Side-chain replacements in an antibody Fv against an ArsR/SmtB family transcription factor

The starting design was an antibody Fv whose heavy and light chains both rested against the target, an ArsR/SmtB family transcription factor from Actinomycetes, or possibly one domain of it.

Target sequence: MDRSTAKIFEALGDPVRRFILELVAADEQPAGAVVAAVQQRAPISQPGVSQQRKVLRGAGLVSVRAEGPRRLVARDPPGVDAARA

Starting design: VH: DVQLQESGPSLVKPSQTLSLTCSVTGDSISSGRNSWIRKFPGNRLEYMGYVRGEGRQNYNPSLKSRISITRDTSKNQYYLDLNSVTTEDTATYYCANSRRRYWGQGTLVTVSA VL: DIVLTQSPATLSVTPGNSVSLSCRASQSVVMILHWYQQKSHESPRLLIKFASTSESGIPSRFSGSGSGTDFTLSINSVETEDFGMYFCQQSLSFPFTFGGGTKLEIK

Folding the sequences together gives this model.
């Protein structure tokens, strides 16, 4: 198992991170909306949500882009597909 | 200039499989999320599900064992198969891209004996 | 499933007047609520995303507001081209769901 695949497995081991991925699976979402949606479902702080998003970003599973004053979180083309290639 | 176009039969008999194709031009289906949505008579919309460019799928539980959404990135097409249809599946079927910005024209499919 | 209830079912308006369309969710969707327009014989068109963010190319007379369970689409100074159906849609919880629609017609 290469290092990229191991990072993906680690990133997907957490229920909050899996929920973030499902939230952004069909559409990109504002970063504030991701935080609010996670906090509605779990007792986690805003810095805690940001930390989970950073883990996903480090695994290549999400990306963040700016659109005016908003930051939009999207599912990145999956590192899982890259690992299978 | 992204365009989506649905194609397939306009009439399907009960118990058969409804099969539709979405042909996409102006953008690649490999980089996004590729959805099917239907509009019943009476203007009720239902999100059926999607397939991502890498092949991951998510389906409305109301359709769970009957639905399959697949893609062929080399043809830039994705597909809907809905098994065991009834007259309740009569609807206008739309394909739509990942940001719901571009929708196909829609195709009316009637399920009738 | 999250149920979205739109009201009124039909809204008759004289061009030049302003209107508000309501969408109420059966549970909080935070602000992950979108508005579509569908004119006769056309495909749906995204107007407003995330409760209040206008999609590119949408006239400024369209605006959205609300959060949680209560959302409003406002159309300032309605034009004859605005006639048609309006739907809200949530994408917080899968399956994503649509409201039943509001028909905007010219009085």
């Amino acid at each position: 198992m290469d290092r990229s695949t191991a990072k993906i497995f680690e990133a997907l081991g957490d229920p909050v991170r899996r929920f973030i991925l499902e939230l952004v699976a069909a559409d990109e979402q504002p970063a504030g909306a991701v935080v609010a949606a996670v906090q509605q479902r779990a007792p986690i702080s805003q810095p805690g949500v940001s930390q989970q998003r950073k883990v996903l970003r480090g695994a290549g599973l999400v990306s963040v882009r700016a659109e005016g004053p908003r930051r939009l979180v999207a599912r990145d083309p999956p590192g899982v597909d890259a690992a299978r290639a | 200039d992204v365009q989506l176009q649905e194609s397939g039969p306009s009439l399907v008999k009960p118990s058969q499989t409804l099969s539709l194709t979405c042909s996409v031009t102006g953008d690649s289906i490999s980089s996004g999320r590729n959805s099917w949505i239907r509009k019943f008579p009476g203007n009720r919309l239902e999100y059926m599900g999607y397939v991502r460019g890498e092949g991951r799928q998510n389906y409305n539980p109301s359709l769970k064992s009957r639905i399959s959404i697949t893609r062929d990135t080399s043809k830039n097409q994705y597909y809907l198969d809905l098994n065991s249809v009834t007259t309740e599946d009569t609807a206008t079927y739309y394909c739509a891209n990942s940001r719901r910005r571009y929708w196909g024209q829609g195709t009316l499919v009637t399920v009738s004996a | 499933d999250i149920v979205l209830t739109q009201s009124p079912a039909t809204l008759s308006v004289t061009p030049g007047n302003s209107v508000s369309l309501s969408c109420r969710a059966s549970q909080s969707v935070v602000m992950i609520l979108h508005w579509y327009q569908q004119k006769s014989h056309e495909s749906p068109r995204l107007l407003i995303k995330f409760a209040s963010t206008s999609e590119s190319g949408i006239p400024s007379r369209f605006s959205g507001s609300g959060s949680g369970t209560d959302f409003t689409l406002s159309i300032n100074s309605v034009e004859t081209e605005d006639f048609g159906m309006y739907f809200c849609q949530q994408s917080l919880s899968f399956p994503f769901t649509f409201g039943g629609g509001t028909k905007l017609e010219i009085k």

Residues are numbered sequentially along each chain, not by an antibody convention. All structures were modelled, and every effect on binding was calculated rather than observed in an experiment.

In the starting model, heavy Arg33 hydrogen-bonded to the backbone of target Ala26, while heavy Arg99 and Arg100 formed salt bridges with target Glu28 and Asp27, respectively. Heavy CDR-H2 lay near target Arg75 and Asp81. Light CDR-L1 covered target Pro30, Ala33 and Ala36, and light Lys49 and Thr53 reached Glu67 and Arg70 on a target strand. This was the first working design.

Step 1. The light K49P variant was predicted to engage the target about as strongly as the working design. Framework Lys49 had formed a salt bridge with target Glu67, whereas proline only grazed target Arg70. Heavy Arg101 now paired with Glu67, which may have compensated. The replacement was not kept.

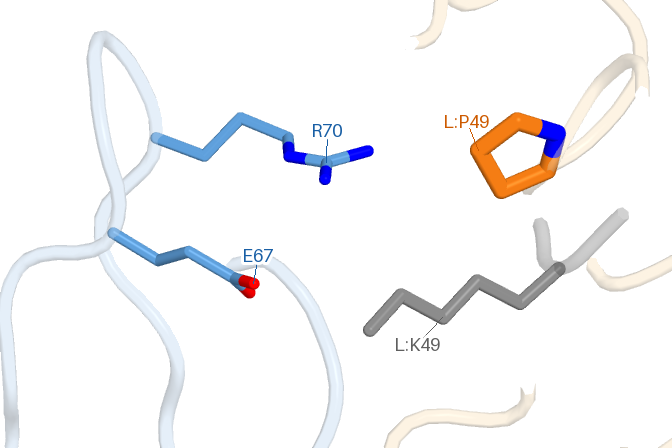
Light K49P near target Glu67 and Arg70, with the old side chain in gray, the new one in orange and target residues in blue. Here and below, any dashes link polar atoms that lie close in one sampled model; the description keeps to bonds found in a majority of the models.

Step 2. The binder was changed by light S28T, with essentially no net effect on predicted binding. Ser28 in CDR-L1 had hydrogen-bonded to target Gln40, which threonine merely brushed, while light Val30 gained contact with target Ala37. The hydrogen bond appeared dispensable, but serine stayed.

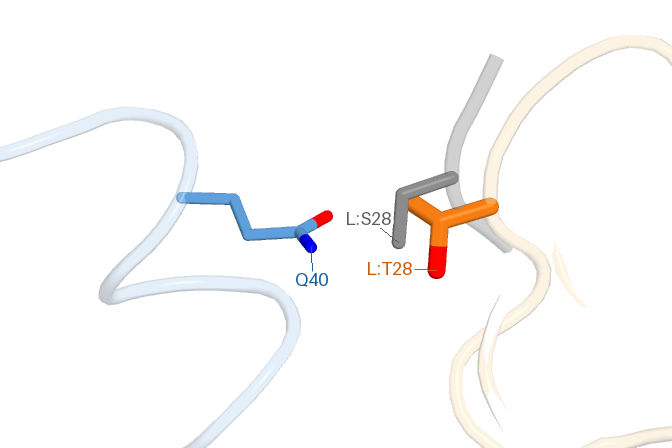
Light S28T beside target Gln40.

Step 3. Against the working design, the light I32E variant was computed to bind more weakly. Ile32 in CDR-L1 had rested on target Ala33, and the variant could not be placed reliably. A carboxylate probably suited this nonpolar spot poorly, since an alanine methyl cannot replace the water a charge gives up. Isoleucine was retained.

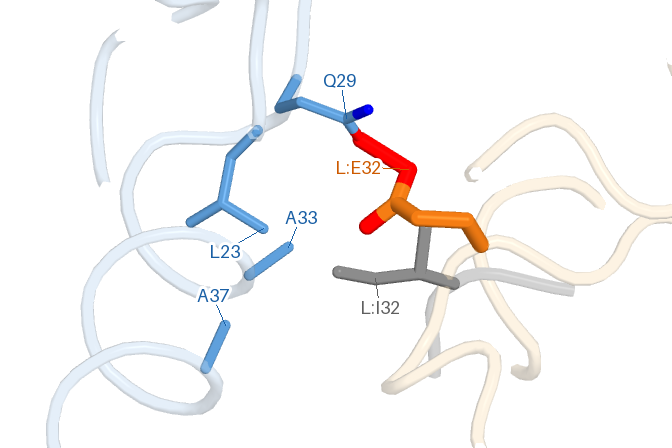
Light I32E with target Leu23, Gln29, Ala33 and Ala37.

Step 4. Heavy R56N and light V30I together favored binding in the model. Arg56 in CDR-H2 had pressed a positive charge against target Arg75, which neutral asparagine touched only lightly. Val30 in CDR-L1 had contacted target Ala36, and the longer isoleucine spread across Ala33, Ala36 and Ala37. Heavy Arg52 also gained a hydrogen bond to the backbone of target Arg75, and heavy Glu54 reached target Pro77. Reduced repulsion and fuller helix coverage were both plausible causes, but neither replacement was tested alone. The pair entered the working design.

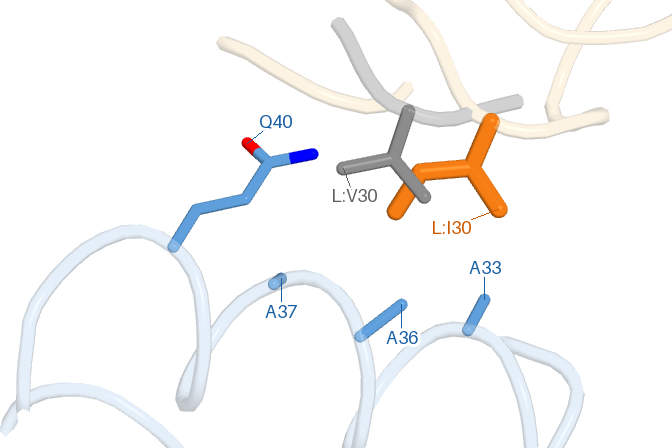
Light V30I with target Ala33, Ala36, Ala37 and Gln40.

Step 5. Light T53E brought little predicted change from the working design. In CDR-L2, threonine's hydrogen bond to target Arg70 became a salt bridge, but the new glutamate also sat close to target Glu67. Attraction and repulsion may have cancelled, and the replacement was set aside.

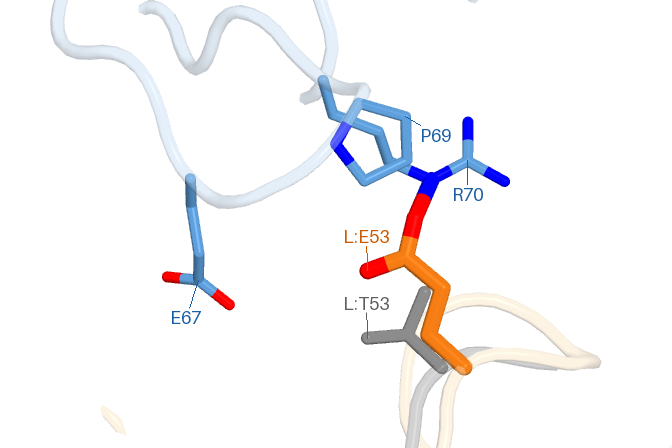
Light T53E with target Glu67, Pro69 and Arg70.

Step 6. The heavy R99Y variant was expected to associate far less readily than the working design. Arg99 in CDR-H3 lay near the like charge of target Arg65, so removing it might have seemed helpful, yet the variant had no dependable pose. That contact did not explain the loss, although the starting model's salt bridge to target Glu28 suggested that the positive charge was useful. Arginine stayed.

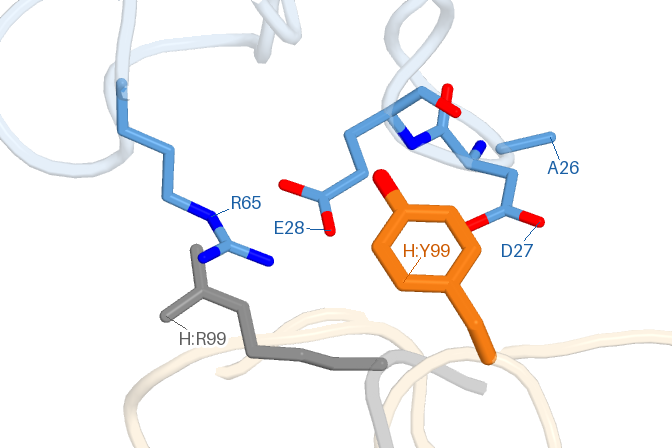
Heavy R99Y, with the variant laid onto the earlier design's pose, near target Ala26, Asp27, Glu28 and Arg65.

Step 7. The light F50L variant engaged the target about as strongly as the working design in the calculation. Phe50 in CDR-L2 had lain against target Pro30, Arg70 and Leu72, with a backbone hydrogen bond to Arg70. Leucine kept only the packing with Pro30 and Arg70, which apparently sufficed. It was not adopted.

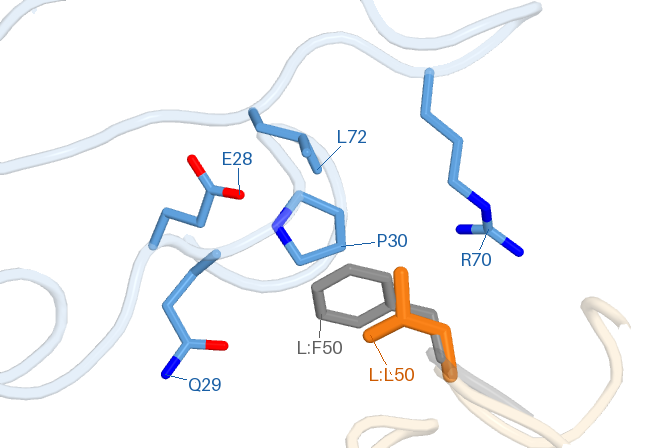
Light F50L with target Glu28, Gln29, Pro30, Arg70 and Leu72.

Step 8. Changing the binder by light I30L left predicted binding about the same. Both isomers covered target Ala33, Ala36 and Ala37, suggesting that this helix face was indifferent to where the side chain branched. Isoleucine remained.

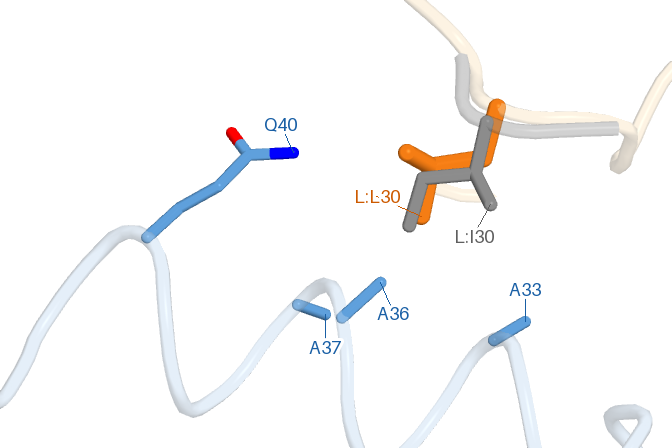
Light I30L with target Ala33, Ala36, Ala37 and Gln40.

Step 9. With heavy E54I and light S91Y, the variant was predicted to bind more weakly than the working design. Glu54 had contacted target Pro77, while Ser91 in CDR-L3 had hydrogen-bonded to target Asp27 and, through a backbone interaction, to target Gln29. The variant's placement was uncertain. Tyrosine may have crowded a small polar site, but the two effects could not be separated. Both were dropped.

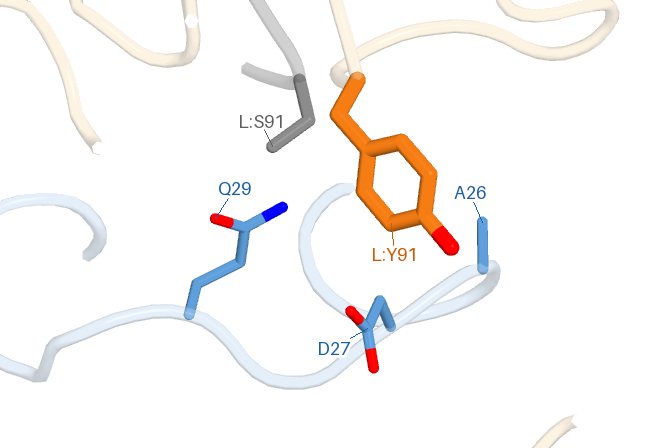
Light S91Y with target Ala26, Asp27 and Gln29.

Step 10. Light S93L, within CDR-L3, favored modelled binding. Serine had made no consistent contact, whereas leucine just reached target Leu23. Added nonpolar surface beside that helix may have helped, though so faint a contact explained the gain only in part. The replacement joined the working design.

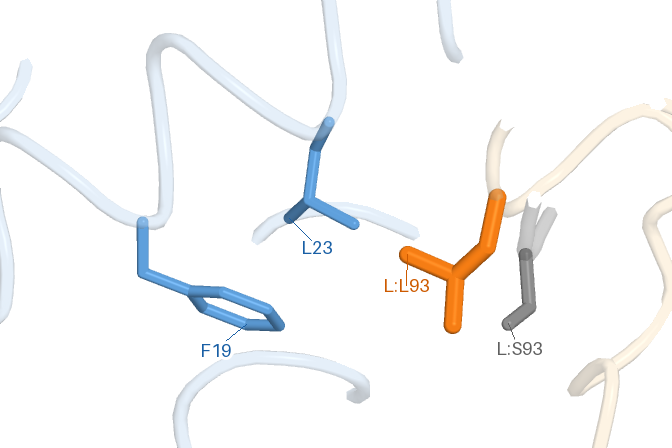
Light S93L near target Phe19 and Leu23.

Step 11. Light L92T was a large predicted regression from the working design. Leu92 in CDR-L3 had shared a backbone hydrogen bond with target Gln29, and no trustworthy pose emerged with threonine. Such a bond need not depend on the side chain, so the contact left the cause unclear. A shorter, polar, beta-branched residue may have disturbed the loop or its fit. Leucine stayed.

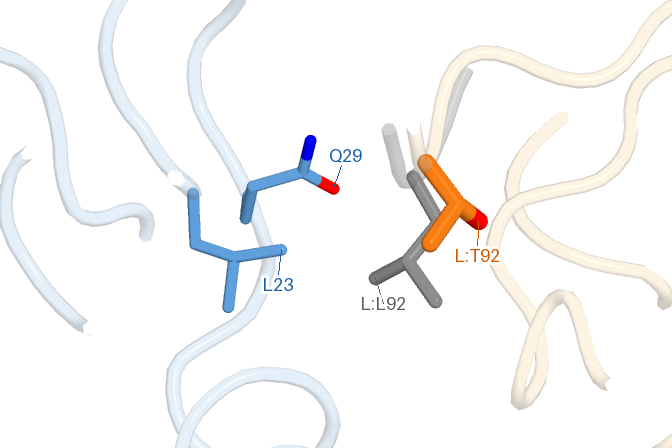
Light L92T with target Leu23 and Gln29.

Step 12. The heavy R100Y variant was modelled as associating less readily than the working design. Arg100 in CDR-H3 had formed a salt bridge with target Asp27, while tyrosine found no stable partner. Loss of the charge pair was the likely cause, and arginine was kept.

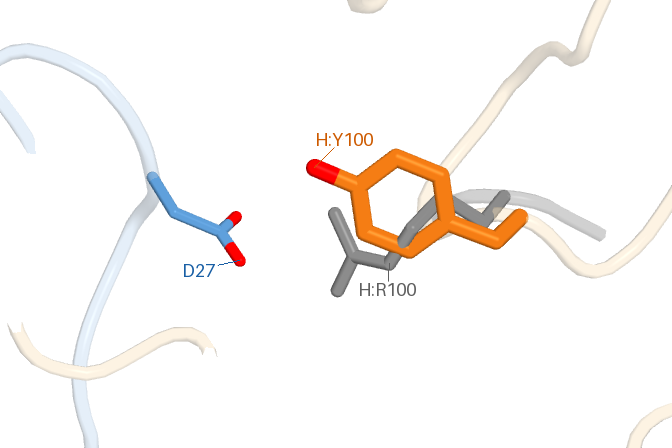
Heavy R100Y near target Asp27.

Step 13. The light F96L variant was predicted to engage the target far more strongly than the working design. Phe96 in CDR-L3 had touched target Ala26 and Asp27, and the smaller leucine touched only Ala26. Heavy Arg33 gave up a salt bridge with Asp27 and gained hydrogen bonds to the backbone of target Val24 and Ala25. Heavy Tyr50 lost its packing with Ala26, and heavy Arg52 approached the like charge of target Arg75. Removing the ring may have let Arg33 settle against the helix end, where exposed carbonyls suit an arginine. The replacement was carried forward.

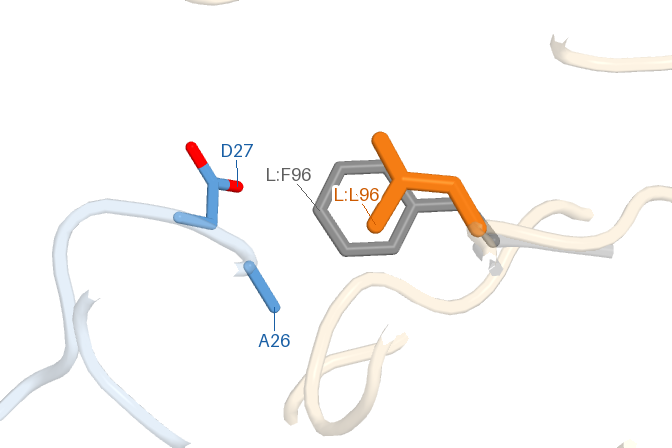
Light F96L with target Ala26 and Asp27.

Step 14. The binder was changed by light M31I, and a large impairment of predicted binding followed. Met31 in CDR-L1 had rested on target Pro30, but isoleucine held no lasting contact. Light Ile30 also lost target Ala33, and light Lys49 lost its bridge to target Glu67, with new heavy-chain contacts to target Pro77 and Glu28 evidently failing to compensate. Methionine's reach and flexibility probably mattered, and it was retained.

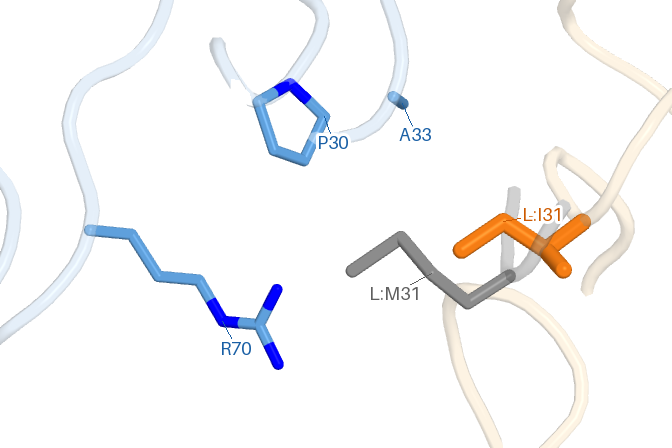
Light M31I with target Pro30, Ala33 and Arg70.

Step 15. The light S91T variant and the working design were computed to bind about equally. Threonine preserved serine's packing and hydrogen bond with target Asp27, along with the backbone bond to target Gln29. Either small hydroxyl-bearing residue seemed to serve, and serine stayed.

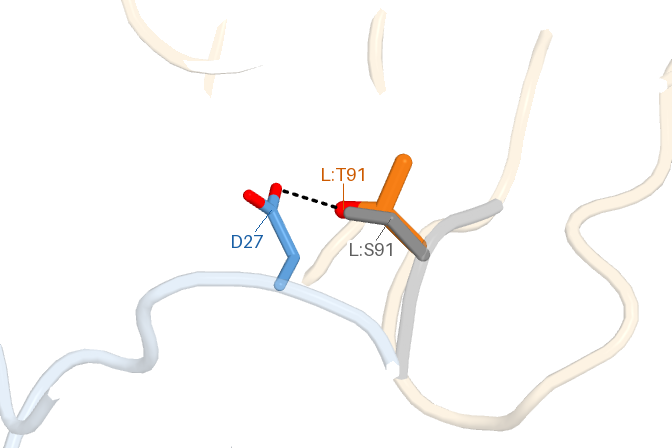
Light S91T beside target Asp27.

Step 16. Light I30Y with light L93I strongly disfavored predicted binding. Position 30 left target Ala33, Ala36 and Ala37 for Phe19, Leu23 and Arg41, with tyrosine hydrogen-bonding to Arg41. Leu93 had by now lain against target Glu22 and Leu23, but isoleucine only skimmed target Ala26. The pose shifted, and heavy Arg33 and Tyr50 lost their bonds to the backbone of target Val24 and Ala25, respectively. The ring may have been too bulky for the alanine patch, though neither replacement could be blamed alone. Neither was kept.

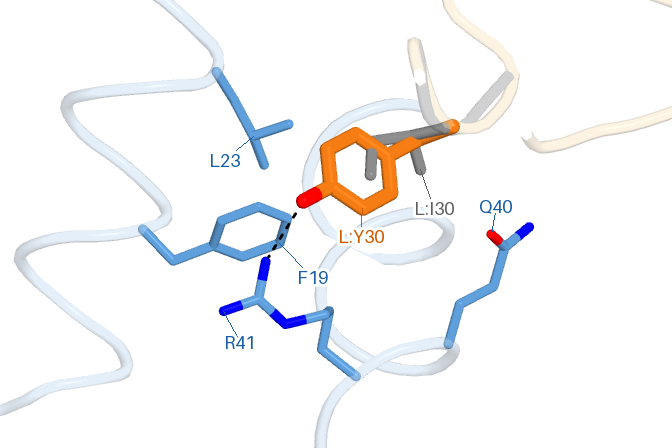
Light I30Y, with the old binder laid onto the new pose, near target Phe19, Leu23, Gln40 and Arg41.

The best design overall came from step 13 and carried heavy R56N with light V30I, S93L and F96L. It was predicted to bind far better than the start, with a confidently modelled interface.

Final design: VH: DVQLQESGPSLVKPSQTLSLTCSVTGDSISSGRNSWIRKFPGNRLEYMGYVRGEGNQNYNPSLKSRISITRDTSKNQYYLDLNSVTTEDTATYYCANSRRRYWGQGTLVTVSA VL: DIVLTQSPATLSVTPGNSVSLSCRASQSVIMILHWYQQKSHESPRLLIKFASTSESGIPSRFSGSGSGTDFTLSINSVETEDFGMYFCQQSLLFPLTFGGGTKLEIK

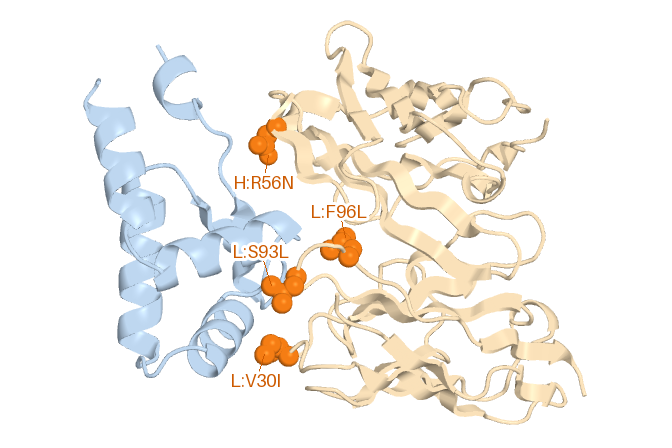
The whole final complex, with the target in pale blue, the binder in pale orange and side chains that differ from the start as orange spheres.

The predictions favored an interface centred on target Val24 to Pro30. Heavy Arg33 and Tyr50 bonded to the backbone at the helix end, with leucine preferred to phenylalanine nearby at light 96. The acidic target residues suited arginines, at heavy 100 for Asp27 and heavy 99 for Glu28 and Glu67. Serine or threonine at light 91 also served Asp27. Near target Arg75, neutral heavy Asn56 was part of a favorable pair of replacements.

Around this centre, the models favored aliphatic side chains: isoleucine or leucine at light 30 and isoleucine at light 32 over the target's alanines, methionine at light 31 on target Pro30, and leucines at light 92 and 93 beside target Leu23. Light 28, 49, 50 and 53 tolerated the replacements tried, without gain. The predictions argued against a negative charge at light 32, beta-branched residues at light 31 or 92, and tyrosine in place of heavy Arg99 or Arg100. Tyrosine at light 30 or 91 was also suspect, though each was tried only alongside another replacement.